The target is an FeS cluster biogenesis domain-containing protein from Lactobacillaceae.

Target sequence: MKLSMSSDAKTKIAAVMGPNQRLLLSFDDGVGPFSNVGYCSLDTSFDLIIVDKDALTPDYDAMIDSDLGPVAVKGYSKTYMSEHMQLTENTTFHTLQLTGDSEQLDPNVQIRVMSGSTAE

Starting nanobody, numbered sequentially along the chain: QVQLQESGGGLVQPGGSLRLSCSASGSFSSIHAAGWYRQALGKQRELVANINSRGTTRYIDSVKGRFTISRDNAKNMVYLQMNSLKPEDTAVYFCNAFITPPDDPYRVNEYWGQGTQVTVSS

Modelled complex:
């Protein structure tokens, strides 16, 4: 299972991700420490979450390959994924889009930073 | 609503200097990361430099050593000091920032300024 990324998507992620951080591709079903309970999130299926490399993420117990290295996922969420997925930037709305082998999985993937964020 | 506004563009001779400023205004809690992009006539928009909240900077090779990105978190300002300017640096320069909304400390939203023209006349 592989997540490929356009150069625009990689640039966007690199702009917000630090050197000691790693990626989660999170299916938002209300389970886990990064569930979007209380957020004004749309009915999107996936978030891209940036955490410190040493963060404890036991619900993200599986891994997929990507153009930016390993990405942790909830193992059961693989049923909502394709063998080949692509993350691209919508040129009209400048949003990240996740597409699978034959369908769009999420038209608007949100980025969340859950660690020593610069929000200080 | 968050707005980014660039200033400091203009016409300059080769070898000259300009300082671009980007002011973030509106309702937000913080700037997570920021950067400068440029778009020359007939070309795609390209990254020039970016800076994260910890002050870590990145530059494209063609500007390294000549351009310096910096930020002032207290003033919500991002700067690009451009020295030793070349005709190849002629472009519209855009401010870009990833900003955390006031009601969600973990979400980052991307914003763009309208751009400022930099012209280096040979």

All structures and effects on binding described here are computed estimates that have not been tested by experiment.

## Round 1

With A33L in the nanobody's CDR1, is binding to the target tightened or loosened?

Result: Loosened, and greatly so, by the prediction. A33 rests against V16 on a target helix, whereas the leucine variant cannot be placed reliably on the target. Leucine is also hydrophobic, so its extra bulk is the likely problem. The starting design remains the current lead.

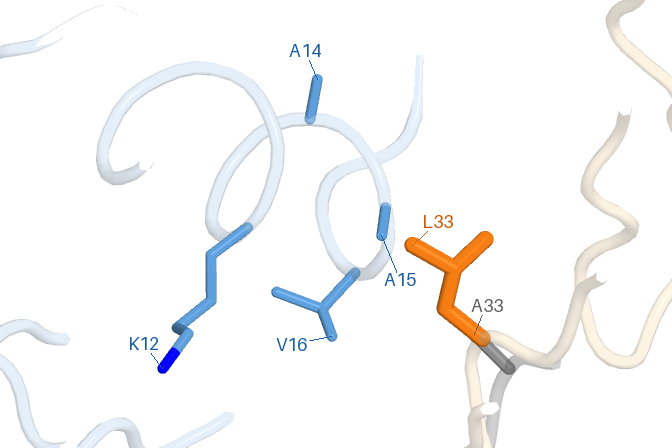
A33L, laid onto the earlier design's pose, near target K12, A14, A15 and V16, with the old side chain gray, the new one orange and target residues blue. Each close-up shows one of several predicted models, with close polar atoms joined by dashes; the description keeps to bonds found in a majority of the models.

## Round 2

If F98L is introduced in CDR3, does binding go down?

Result: Yes, it is predicted to drop sharply. F98 lies against target K12, A15 and V16, and with leucine the model finds no convincing binding mode. A broad aromatic ring probably covers this helix face in a way that a smaller, branched side chain cannot. F98 stays.

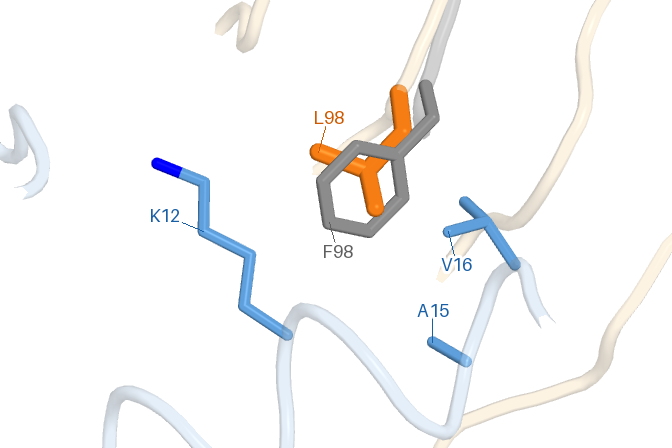
F98L beside target K12, A15 and V16.

## Round 3

Would you expect A33P to loosen the nanobody's hold on the target?

Result: Yes, the modeled hold loosens greatly. Alanine's contact with target V16 gives way to an uncertain placement of the whole nanobody. Proline adds a ring, restricts the backbone and removes an amide hydrogen, any of which could disturb a close fit. Alanine is kept.

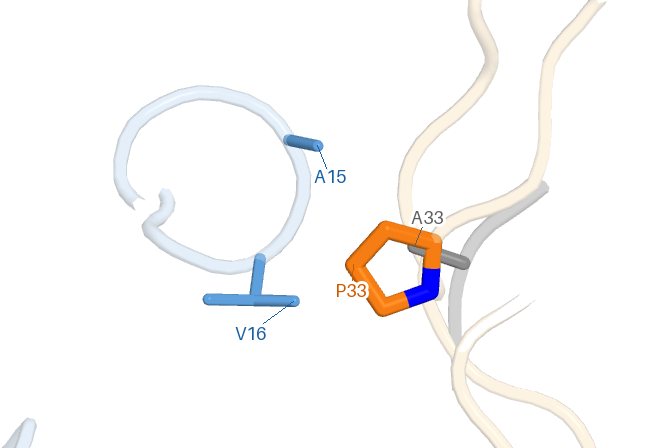
A33P, laid onto the earlier design's pose, near target A15 and V16.

## Round 4

If I31M were made in CDR1, would binding suffer?

Result: Yes, binding is predicted to suffer. Neither side chain touches the target consistently, but the nanobody shifts. Its A33, R45 and R54 pick up contacts with target A15, H94 and P19, respectively, while its H32 loses a hydrogen bond to the backbone of target V16. I31 may help shape the loop that presents H32, and it is retained.

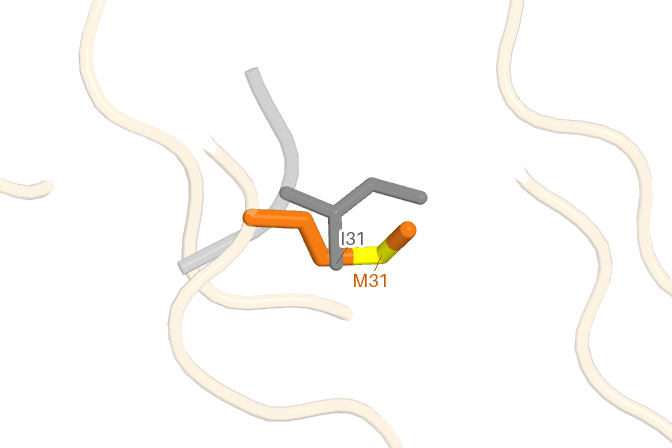
I31M, with no target residue close enough to be drawn.

## Round 5

Suppose E110N is introduced in CDR3. What happens to binding?

Result: Predicted binding decreases steeply. E110 packs against target K12 and forms a salt bridge with it, though it also sits near the like-charged target E89. With neutral asparagine, no dependable complex emerges. The attraction to the lysine seems to outweigh any repulsion, so E110 stays.

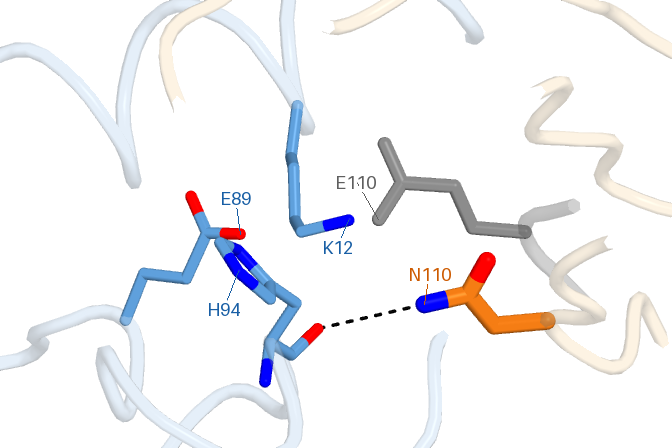
E110N with target K12, E89 and H94.

## Round 6

With S30V in CDR1, is binding tightened or loosened?

Result: Loosened, according to the model. S30 has no lasting contact with the target, yet the valine variant's position on the target is uncertain. The contacts do not explain this, and the starting design is still the current lead.

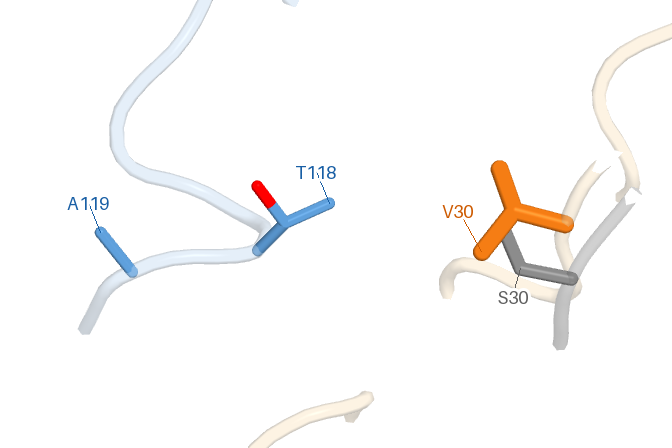
S30V with target T118 and A119.

## Round 7

If R54Y is introduced in CDR2, does binding go down?

Result: No, it is predicted to go up. R54 makes no consistent contact, whereas tyrosine settles against M17 and G18 in a target loop and hydrogen-bonds to target Q21. Glycine leaves the backbone exposed, which probably suits a flat ring better than a flexible, charged chain. R54Y is carried forward in the current lead.

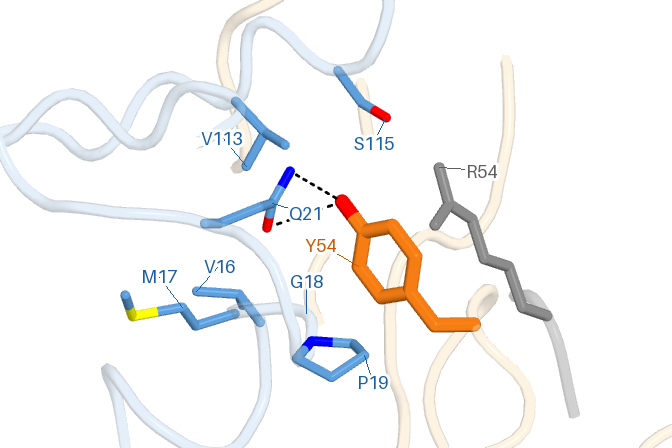
R54Y with target V16, M17, G18, P19, Q21, V113 and S115.

## Round 8

Would you expect H32F in CDR1 to loosen the nanobody's hold?

Result: Yes, the computed hold loosens. Both rings pack against target V16 and V113, but only histidine can hydrogen-bond to the V16 backbone. The nanobody's A33 also loses contact with target V16, and its Y54 with target M17. Histidine's polar nitrogen likely helps seat the surrounding loops, so H32 is kept.

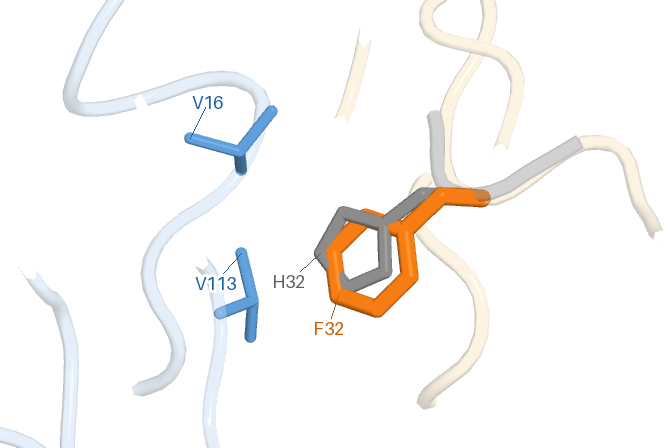
H32F beside target V16 and V113.

## Round 9

If A33S/R58E/F98Y were made, one in each CDR, would binding suffer?

Result: Yes, the model says it would. S33 trades alanine's packing on target V16 for a hydrogen bond to the backbone of target A15. In CDR2, R58 packs against target A14 and hydrogen-bonds to its backbone, while E58 makes no regular contact. Y98 keeps phenylalanine's contacts with target K12, A15 and V16, and the nanobody's Y54 slips off target M17.

Losing the arginine is a plausible cause, since glutamate is shorter and cannot donate that hydrogen bond, but the three effects cannot be separated. None of these substitutions is kept.

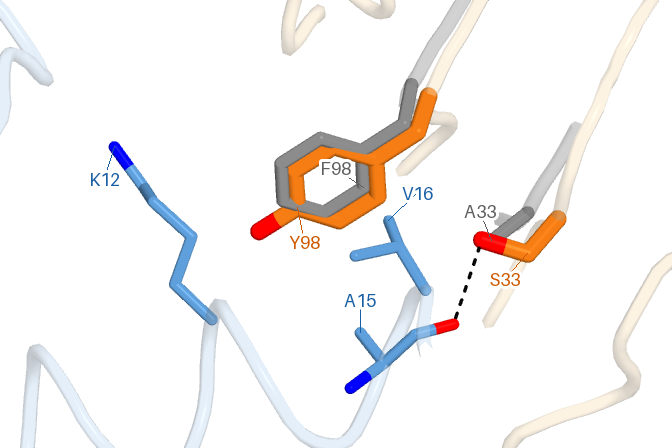
The A33S and F98Y substitutions with target K12, A15 and V16.

## Round 10

Suppose N52D is introduced in CDR2. What happens to binding?

Result: Binding is predicted to decrease. N52 grazes target A14, A15 and M17, while aspartate brushes only A15. The nanobody's N50 gains contact with target A15, but its Y54 loses target M17. Backbone carbonyls here probably favor an amide, which can donate hydrogen bonds, over a negative charge. N52 stays.

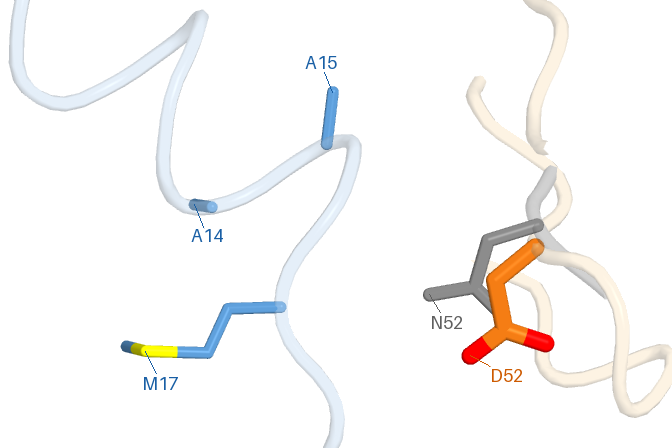
N52D near target A14, A15 and M17.

## Round 11

With S53N in CDR2, is binding tightened or loosened?

Result: Tightened, by the look of the model. Neither serine nor asparagine engages the target steadily, but the neighboring nanobody residue N52 gains a hydrogen bond to the backbone of target A15. The benefit may be indirect, through a loop shape that aims N52 better. S53N joins R54Y in the current lead.

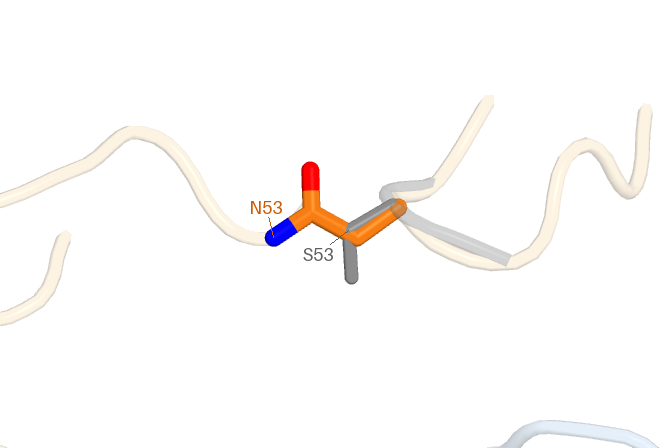
S53N, with no target residue near enough to be shown.

## Round 12

If A33L is introduced into this updated nanobody, does binding go down?

Result: Yes, it drops heavily in the prediction. As in round 1, alanine packs against target V16 and the leucine variant has no trustworthy docking position. The CDR2 substitutions apparently do nothing to make room for it, and A33 remains.

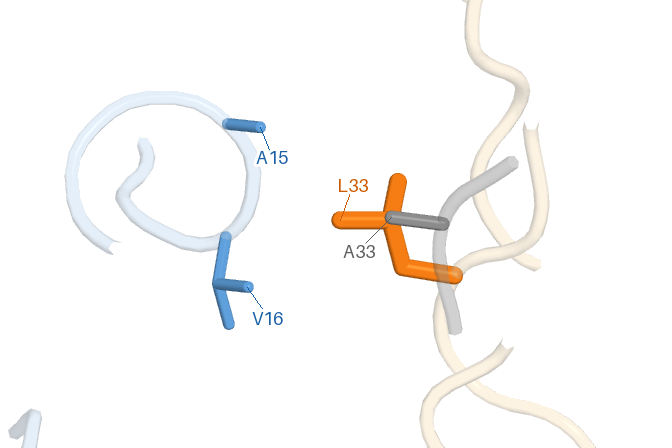
A33L near target A15 and V16.

## Round 13

Would you expect N109D in CDR3 to loosen the nanobody's hold?

Result: No, the predicted hold is about the same. Neither residue has a stable target contact, which may be why the added charge is tolerated. The nanobody's R107 stops packing against target Q110, at no evident cost. The current lead keeps N109.

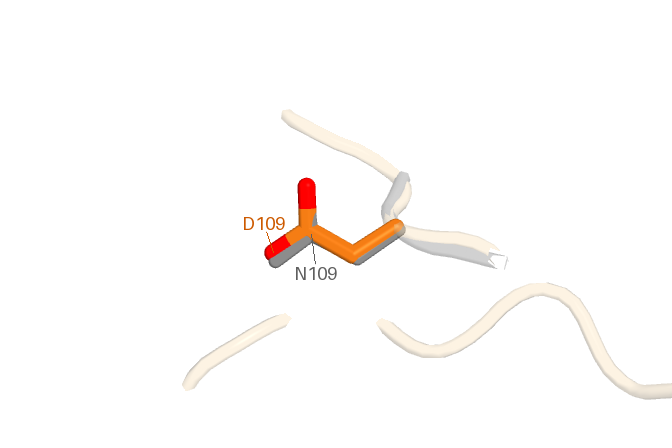
N109D, with no target residue within drawing range.

## Round 14

If N52R were made in CDR2, would binding suffer?

Result: Yes, predicted binding would suffer badly. In the current lead, N52 hydrogen-bonds to the backbone of target A15 and M17. Arginine gives up those bonds and lies across target V16, M17 and G18. The nanobody's N50 now packs against target A15 and hydrogen-bonds to its backbone, but Y54 loses its packing on target M17, G18 and P19.

The long side chain seems to crowd out the tyrosine. Together with N52D, this suggests that the site suits a compact, neutral hydrogen-bond donor. N52 is retained.

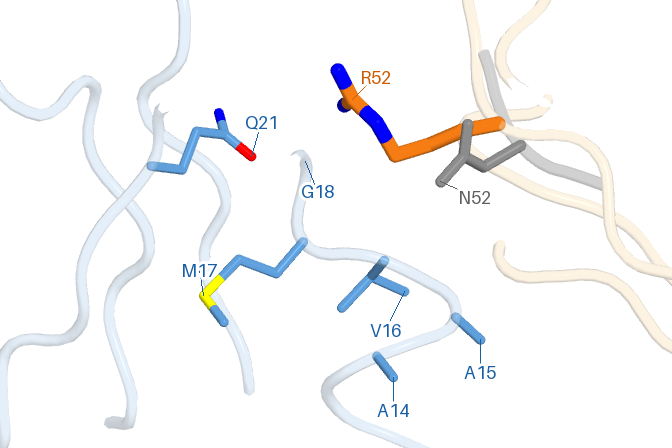
N52R with target A14, A15, V16, M17, G18 and Q21.

## Round 15

Suppose S29R/Y54F/N109D is introduced, again spanning all three CDRs. What happens to binding?

Result: Predicted binding increases. Nanobody positions 29 and 109 make no persistent target contact before or after. Y54 packs against target M17, G18, P19 and Q21 and hydrogen-bonds to Q21. F54 gives up that bond and the P19 contact, keeps the rest and reaches target V113.

The ring thus seems to matter more than the hydroxyl. Still, although N109D alone made little difference, the gain cannot be assigned to any one substitution. All three are carried forward.

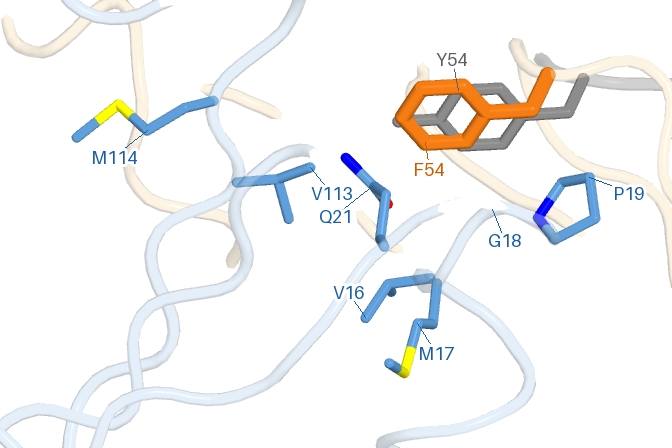
Y54F with target V16, M17, G18, P19, Q21, V113 and M114.

## The best design

The best design overall differs from the start by S29R/S53N/R54F/N109D. It is predicted to bind far better, and its interface is modeled with confidence.

Final sequence: QVQLQESGGGLVQPGGSLRLSCSASGSFRSIHAAGWYRQALGKQRELVANINNFGTTRYIDSVKGRFTISRDNAKNMVYLQMNSLKPEDTAVYFCNAFITPPDDPYRVDEYWGQGTQVTVSS

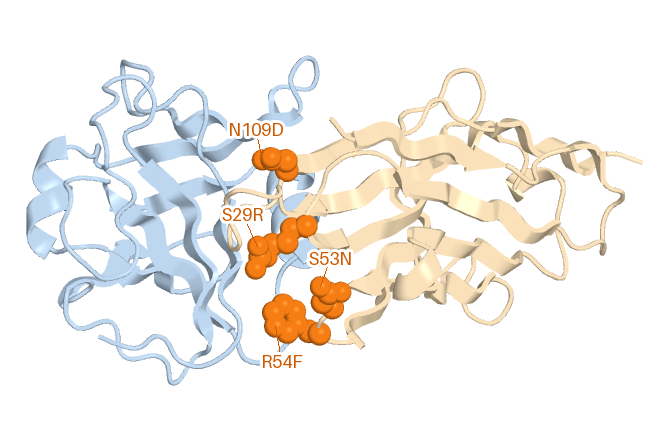
The whole final complex, with the target pale blue, the nanobody pale orange and the side chains that differ from the start as orange spheres.

## What this target wants

Around the target helix bearing K12, A15 and V16, the predictions favor a small alanine at nanobody position 33, an aromatic ring at 98 and a glutamate at 110 to pair with the lysine. They also favor side chains that hydrogen-bond to the target's backbone: H32 to V16, N52 to A15 and M17, and probably R58 to A14. The target loop at M17 and G18 suits an aromatic residue at nanobody position 54, with asparagine at 53 apparently helping indirectly.

In the modeled complex, CDR3 also runs along a target strand. The nanobody's Y106 and V108 make backbone hydrogen bonds with target V113 and I111, respectively, and D104 forms a salt bridge with target R112. Framework residue W112 of the nanobody packs against and hydrogen-bonds to target H94. These positions were never varied, so their side-chain preferences are unknown.

In the nanobody, the predictions argue against leucine or proline at 33, leucine at 98, phenylalanine at 32, a charged residue at 52 and loss of the charge at 110. They also favor keeping S30 and I31, even though neither holds the target directly.